User: This site mixes greasy, aromatic strand residues with charged ones, so a binder must cover the grease without stranding a charge. The target is a mannose-6-phosphate isomerase-like protein of the cupin superfamily, from Hymenobacter, and the sequence may be one domain of it.
Target sequence: MNSHTPVVEELEQLLSTHGEVLQALLQPLWPINPFKVEQFGPLTKYTLGQMPDGRWAMLHRLTEADTGSPHDHPTRMDSHVLKGAYWEIIYHEDGRTERVLRAAGGYHTIWPHTVHRIVELPEGECWTLVLAGPVVREWRHYPELVG
The starting binder is a 93-residue minibinder.
Starting binder sequence: QFESEFMKYLSESEKEKLVEYMDLKQTEPGLSMEEKIEEVGLSEEEIERIVEAALENDDEFAEMAEEQGELDLQELFELLVNYLITDYISKHM

Folding the sequences together gives this model.
């Protein structure tokens, strides 16, 4: 990876401040050498490799709220919030909504059927380490839930 | 679910074995590549055809393979499998 590209510089900055935490979480995949890097608008995804338990380790940097509709996921994702924070709205099957803050130091599971949308980044960015897998379903958007 | 345009150039048997290999990679993480290859019944010739079809017909995979430098056939096959699984996950998150 070219050391002068913005995505390389952003990862290096994270490693300079969070390298010990990342090394502890990613022992089998250390040192980090992303197998691919993808940009989906304000979301940058660094795919790191497969953990011994079969899950895929991915680092995400998000800089803006979701512009799309509420959605679910093809995998379970176990998410460690490393830096920053995001607010999400979780849309329950009974029609209730729940606004939840996910902040640095936190850990949570995103289940495949959970419908959510990231709505606010109070610190302007959020880095998460996500352990994803296995693929168990197709995912969907739910535009009807936001009118 | 792990379907890609290059798969239309594979025989039905080759497609079935590739899908089965990808399923094993997710459900049996403790198996080695060699163990998975034997379990699904992939021959070296089939692996070569699958990798060549992907290199010829999937530009993103071809670029990724070139960036990795000199890989042997089995390394290219594992890269292809990893690419297919993670591409699906990434585009649906």
């Amino acid at each position: 990876m070219n050391s002068h590209t913005p995505v390389v510089e952003e990862l290096e900055q994270l490693l300079s401040t969070h390298g010990e935490v990342l090394q502890a979480l990613l022992q089998p995949l250390w040192p980090i050498n992303p197998f691919k890097v993808e940009q989906f608008g304000p979301l940058t995804k660094y795919t790191l490799g497969q953990m011994p338990d079969g899950r895929w380790a991915m680092l995400h940097r998000l800089t803006e709220a979701d512009t799309g509709s509420p959605h679910d996921h093809p995998t379970r994702m176990d998410s460690h919030v490393l830096k920053g924070a995001y607010w999400e709205i979780i849309y329950h099957e009974d029609g209730r909504t729940e606004r939840v803050l996910r902040a640095a130091g936190g850990y949570h599971t995103i289940w495949p059927h959970t419908v959510h949308r990231i709505v606010e980044l109070p610190e302007g960015e959020c880095w998460t380490l996500v352990l994803a897998g296995p693929v168990v379903r197709e995912w969907r958007h739910y535009p009807e839930l936001v009118g | 679910q792990f379907e890609s345009e290059f798969m239309k150039y594979l025989s039905e048997s080759e497609k079935e074995k590739l899908v089965e290999y990808m399923d094993l990679k997710q459900t049996e993480p403790g198996l080695s590549m060699e163990e998975k290859i034997e379990e699904v019944g992939l021959s070296e010739e089939e692996i070569e055809r699958i990798v060549e079809a992907a290199l010829e017909n999937d530009d993103e995979f071809a670029e990724m393979a070139e960036e990795q430098g000199e890989l042997d056939l089995q390394e290219l096959f594992e890269l292809l499998v990893n690419y297919l699984i993670t591409d699906y996950i990434s585009k649906h998150m």
What does it rest on?

Advisor: Mostly its last helix. The binder's Leu79, Asn82, Ile85, Thr86 and Ile89 cover the target's Phe35, Trp56 and Met58, while its Ser90 hydrogen-bonds to the target's Glu38. Structures and outcomes alike are computed: each effect is a model's judgement of a predicted complex, with no experiment behind it. This design is the first baseline.

User: Take a mutant with asparagine in place of Glu3, alanine in place of His92 and tyrosine in place of Met93, all in binder loops. What happens?

Advisor: The modelled interface holds about level, so the baseline stays. Tyr93 trades the target's Met77 for Leu43 and Lys45 and keeps His60. Ala92 loses the side-chain hydrogen bond to the target's Trp139, though its backbone now bonds to His71. Residue 3 has no steady contact either way. Gains and losses may simply offset.

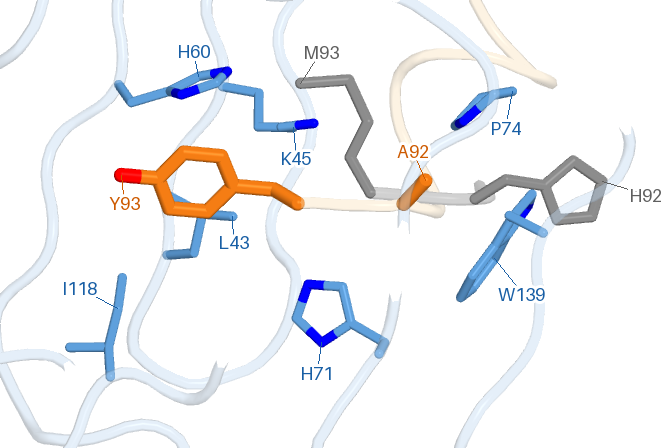
Tyrosine in place of Met93 and alanine in place of His92 (old side chains gray, new ones orange), near the target's Leu43, Lys45, His60 and Trp139 (blue). Each close-up shows one of several predicted models, with close polar atoms joined by dashes; a bond that most other predictions lack is treated as absent in the text.

User: And glutamate in place of Lys25, isoleucine in place of Pro29 and valine in place of Ile85?

Advisor: This mutant is predicted to destabilize the complex, and the baseline stays. Lys25 had hydrogen-bonded to the target's Gln50 through both backbone and side chain and lain against Trp56; Glu25 loses nearly all of that. Ile29 keeps Asp53 but not Gly54, and Val85 has little hold on Trp56, plausibly because its side chain is shorter.

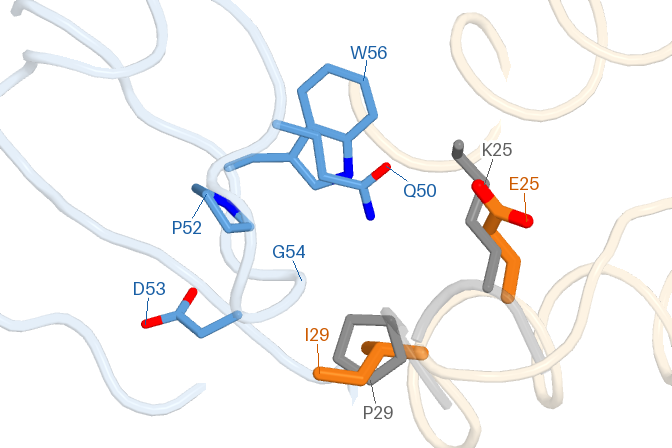
Isoleucine in place of Pro29 and glutamate in place of Lys25, near the target's Gln50, Asp53, Gly54 and Trp56.

User: Next, phenylalanine in place of Gln1, valine in place of Leu79 and leucine in place of Ser90.

Advisor: The modelled interface deteriorates badly; the baseline is kept. Phe1 gains the target's Val135, and Val79 still touches Phe35. Ser90 had hydrogen-bonded to Glu38, and its backbone to Lys45. Leu90 touches both residues but makes neither bond. A likely factor is that leucine's side chain cannot hydrogen-bond to a charged partner.

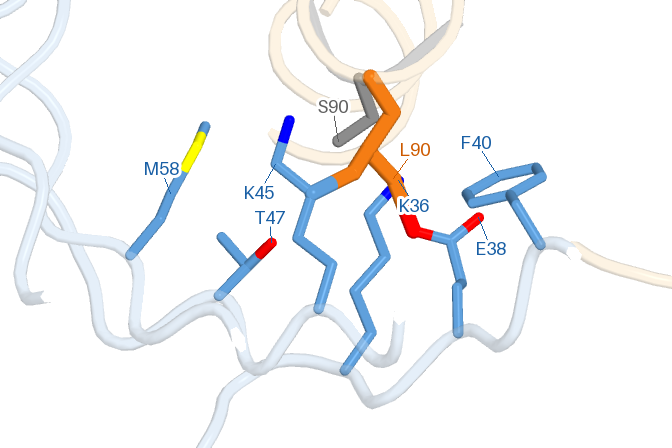
Leucine in place of Ser90, near the target's Glu38, Phe40 and Lys45.

User: What about arginine in place of Lys25, phenylalanine in place of Tyr83 and isoleucine in place of Met93?

Advisor: Almost no change is predicted, and the baseline stands. Arg25 keeps both hydrogen bonds to the target's Gln50 but loses Trp56. Residue 83 stays at the edge of Phe35 and Lys36. Ile93 swaps His60 and Met77 for Leu43. Arginine probably passes at 25 because it is also long and positive.

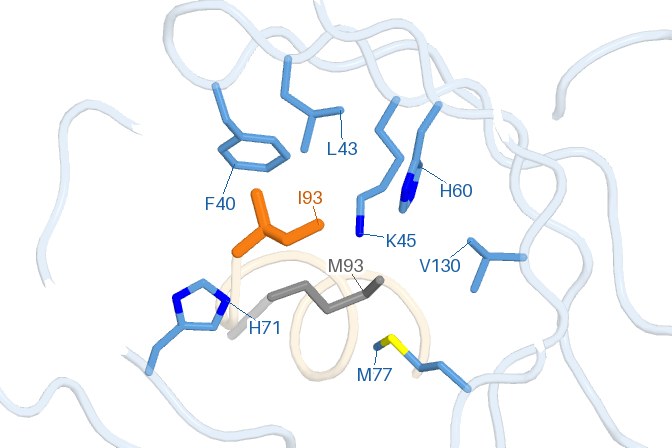
Isoleucine in place of Met93, near the target's Leu43, His60 and Met77.

User: Now the last helix: leucine in place of Asn82, valine in place of Ile85 and glutamine in place of Lys91.

Advisor: The complex is predicted to be strongly destabilized, so the baseline remains. Yet Leu82 still meets the target's Phe35 and Trp56, and Val85 still meets Trp56. The binder's Asp87 even gains a salt bridge to Lys36, while Ser90 loses Phe40. These contacts don't account for so large a drop.

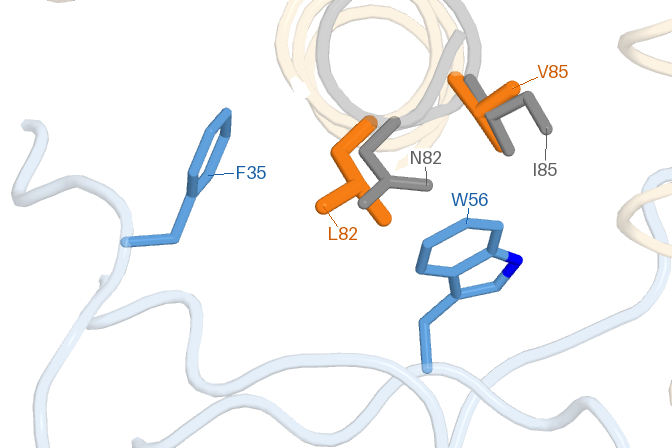
Leucine in place of Asn82 and valine in place of Ile85, near the target's Phe35 and Trp56.

User: Try glycine in place of Ile89, arginine in place of Ser90 and threonine in place of Lys91.

Advisor: The modelled interface deteriorates sharply, and the baseline is retained. The model cannot place this mutant dependably, so its new contacts are unreadable. What was at stake is clear: Ile89 covered the target's Trp56, Met58, Thr75 and Val135, and glycine has no side chain to do so. That probably contributes, alongside the loss of Ser90.

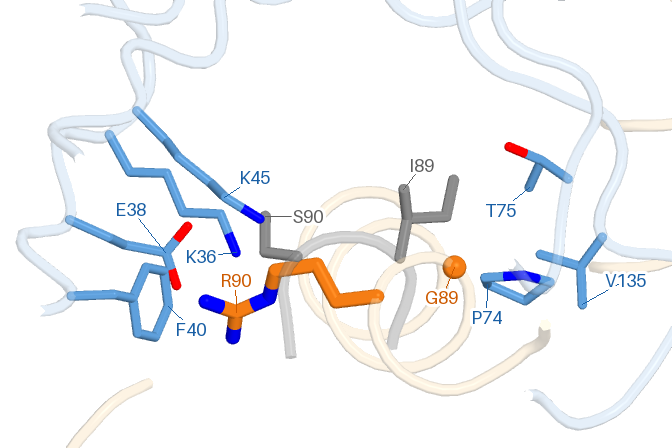
Arginine in place of Ser90 and glycine in place of Ile89, laid onto the earlier design's pose, near the target's Glu38, Lys45, Thr75 and Val135.

User: Then phenylalanine in place of Met64, aspartate in place of Asn82 and tryptophan in place of Tyr83?

Advisor: This mutant is predicted to stabilize the complex, a plain gain, and all three replacements enter the new baseline. Phe64 still covers the target's Phe35 and Lys36, Asp82 still meets Phe35 and Trp56, and Trp83 stays peripheral. An aromatic ring may suit Phe35, but the contacts barely change and cannot say which replacement helps.

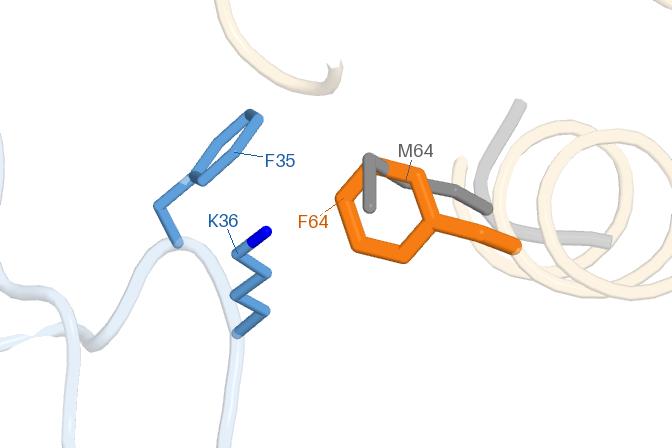
Phenylalanine in place of Met64, near the target's Phe35 and Lys36.

User: On that baseline, isoleucine in place of Phe2, methionine in place of Asp82 and phenylalanine in place of Ile89.

Advisor: The modelled interface is far worse, and the baseline does not move. Phe89 actually gains contact with the target's Trp56 and a backbone hydrogen bond to Lys45. Met82 keeps its neighbours, but Ile2 loses Val135. That loss may contribute; it hardly explains the whole fall.

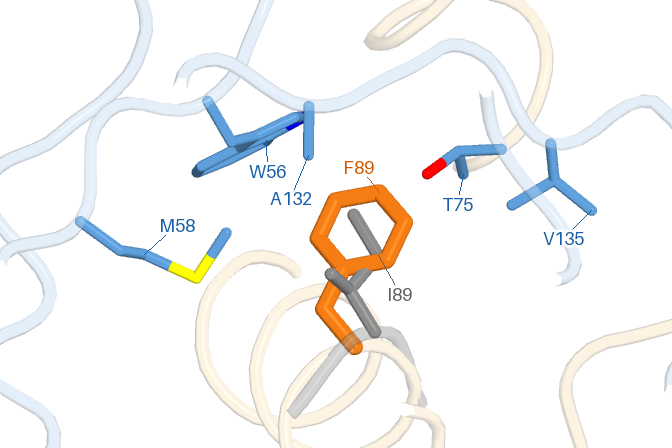
Phenylalanine in place of Ile89, near the target's Trp56, Met58, Thr75 and Val135.

User: And tyrosine in place of Phe64, phenylalanine in place of Leu79 and valine in place of Ile89?

Advisor: It is predicted to destabilize the complex, so the baseline stays. Tyr64 keeps the target's Lys36 but loses Phe35, while Phe79 still covers Phe35. Val89 keeps Met58 and drops Thr75 and Val135, plausibly because valine is smaller than isoleucine.

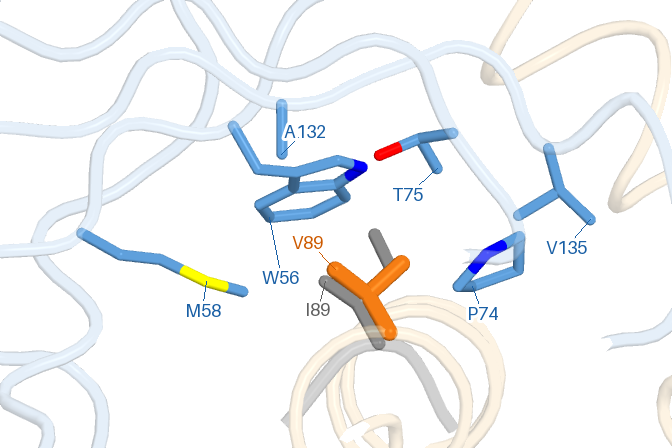
Valine in place of Ile89, near the target's Met58, Thr75 and Val135.

User: What do glutamate in place of Phe64, valine in place of Ile85 and arginine in place of Tyr88 do?

Advisor: The modelled interface deteriorates, and the baseline is unchanged. Glu64 still touches the target's Phe35 but not Lys36, and Arg88 keeps Val135 while losing Pro74. Val85 holds Trp56. A charged glutamate is probably a poor match for the greasy ring of Phe35.

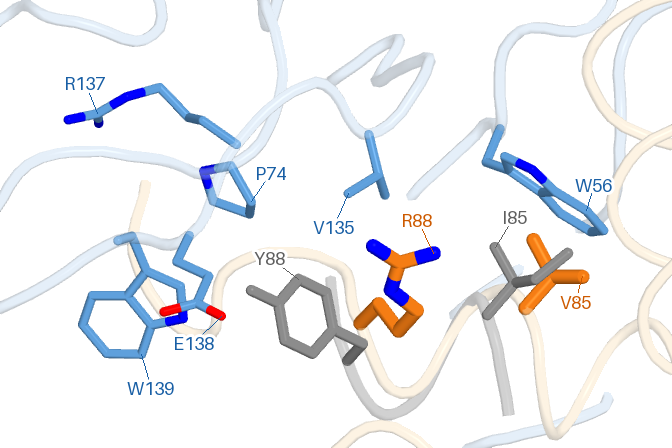
Arginine in place of Tyr88 and valine in place of Ile85, near the target's Trp56, Pro74 and Val135.

User: Glycine in place of Asp82, leucine in place of Thr86 and isoleucine in place of His92?

Advisor: A large predicted destabilization; the baseline holds. The mutant has no reliable modelled placement, so only the old contacts can be discussed. Thr86 hydrogen-bonded to the target's Lys36, and His92 to Trp139. Neither leucine nor isoleucine has a side chain able to replace those bonds, which may be part of the cost.

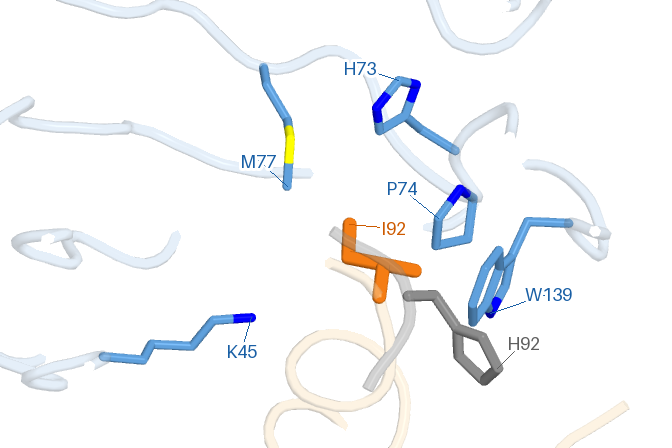
Isoleucine in place of His92, near the target's Pro74 and Trp139.

User: Now asparagine in place of Glu3, threonine in place of Asp87 and tyrosine in place of Met93.

Advisor: The modelled interface improves plainly, and this mutant becomes the baseline. Asp87 had sat near the target's Glu38, negative beside negative; Thr87 instead hydrogen-bonds to Lys36. Tyr93 reaches Leu43, Lys45, His60 and Ile118. Relief of the like charge is a reasonable inference, but the three replacements are not separated. Asn3 touches nothing steadily.

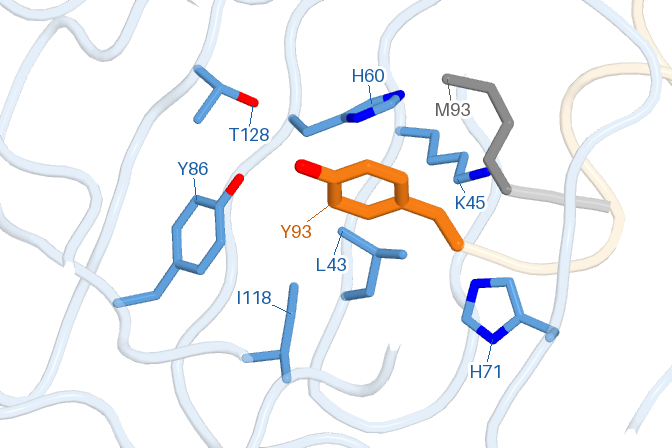
Tyrosine in place of Met93, near the target's Leu43, Lys45, His60 and Ile118.

User: From there, lysine in place of Gln26, asparagine in place of Leu79 and histidine in place of Tyr93?

Advisor: The complex is predicted to be much less stable, and the baseline stays. Lys26 keeps its contacts with the target's Pro134 and Val135. Asn79 nearly loses Phe35, and His93 gives up Leu43 and Lys45. Polar asparagine is likely a weak substitute for leucine against Phe35.

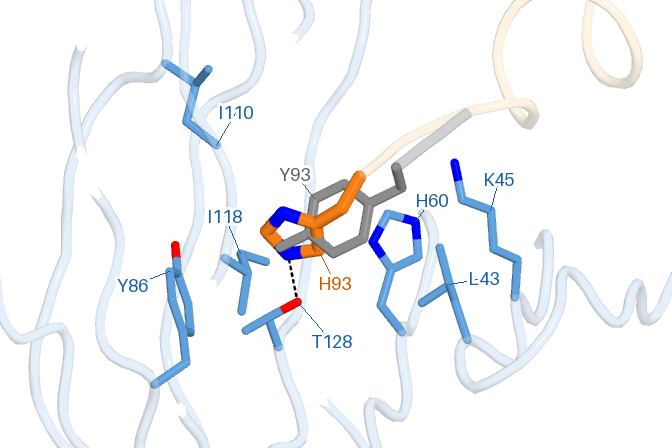
Histidine in place of Tyr93, near the target's Leu43, Lys45, His60 and Ile118.

User: Isoleucine in place of Pro29, lysine in place of Ser90 and tyrosine in place of His92?

Advisor: The modelled interface deteriorates greatly; the baseline is kept. Lys90 drops the hydrogen bonds to the target's Glu38 and Lys45 for one to His71. Ile29 retains only Gly54, and Tyr92 keeps Trp139 but not His71. Losing Ser90's two polar contacts probably hurts.

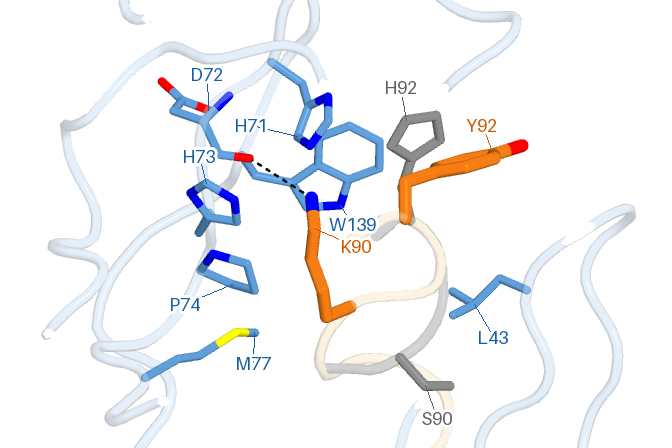
Tyrosine in place of His92 and lysine in place of Ser90, near the target's His71 and Trp139.

User: How about glutamate in place of both Lys25 and Pro29, with glutamine in place of Tyr88?

Advisor: It is predicted to destabilize the complex severely, leaving the baseline as it was. Glu25 loses the backbone hydrogen bond to the target's Gln50. Gln88 keeps Val135 but loses Pro74 and Trp139. Glu29 is left against Asp53 alone, where two negative charges probably repel.

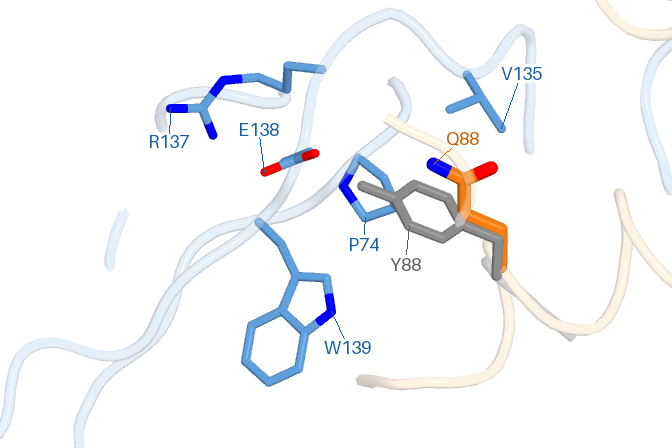
Glutamine in place of Tyr88, near the target's Pro74, Val135 and Trp139.

User: Serine in place of Pro29, valine in place of Phe64 and valine in place of Thr86?

Advisor: Far worse in the model, so the baseline persists. Ser29 and Val64 lose all steady contact with the target. Val86 touches Phe35, Thr47 and Trp56 but loses Met58 and the hydrogen bond to Lys36, which valine's side chain cannot make. The shares of blame are unresolved.

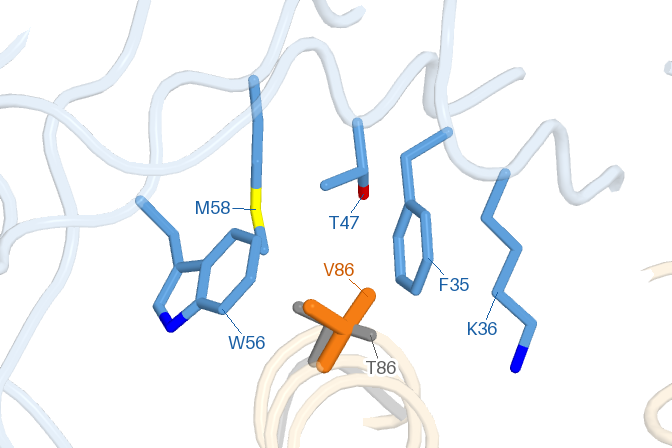
Valine in place of Thr86, near the target's Lys36, Thr47, Trp56 and Met58.

User: And leucine in place of Lys25, arginine in place of Ser90 and aspartate in place of Lys91?

Advisor: The modelled interface deteriorates, and the baseline stays. Leu25 keeps its backbone hydrogen bond to the target's Gln50, and Asp91 reaches Met77. Arg90 touches Phe40 but loses the hydrogen bonds to Glu38 and Lys45, a likely part of the cost.

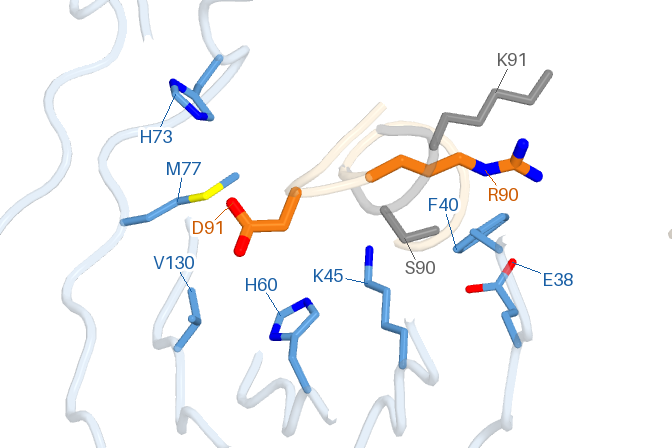
Arginine in place of Ser90 and aspartate in place of Lys91, near the target's Glu38, Phe40, Lys45 and Met77.

User: Which design is best overall, and what does this target want from a binder?

Advisor: The best is the baseline carrying Asn3, Phe64, Asp82, Trp83, Thr87 and Tyr93, predicted to be far better than the start.
Final binder sequence: QFNSEFMKYLSESEKEKLVEYMDLKQTEPGLSMEEKIEEVGLSEEEIERIVEAALENDDEFAEFAEEQGELDLQELFELLVDWLITTYISKHY

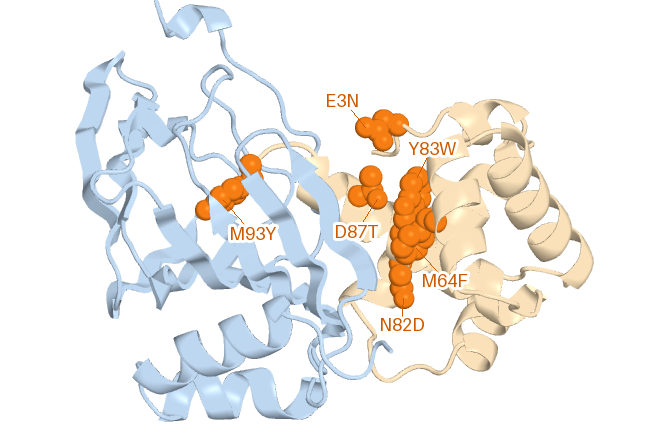
The whole final complex, target pale blue and binder pale orange, with the side chains that differ from the start as orange spheres.

Advisor: The predictions favor a last helix that is greasy where it meets grease and polar where it meets charge. Leu79 and Ile89 cover the target's Phe35 and its Met58–Val135 patch; every replacement tried at either sits in a losing mutant, whether smaller, larger or polar. Phe64 does well against Phe35 and Lys36, where tyrosine, glutamate and valine all come with losses. Small, hydrogen-bonding side chains suit 86, 87 and 90, facing Lys36 and Glu38: avoid greasy residues at 86, and leucine, lysine or arginine at 90. Position 82 seems to prefer a polar residue, since leucine, methionine and glycine all accompany large drops.

At the edges, Tyr88 and Tyr93 offer broad aromatic contact, though methionine and isoleucine at 93 score level in the early design. Pro29 lies along Pro52, Asp53 and Gly54, and no replacement there comes out ahead. Position 25 accepts lysine or arginine, while glutamate appears only in losing mutants. Above all, avoid placing negative charge beside Glu38 or Asp53. Because replacements always came in threes, each of these lessons is a lean, not a proof.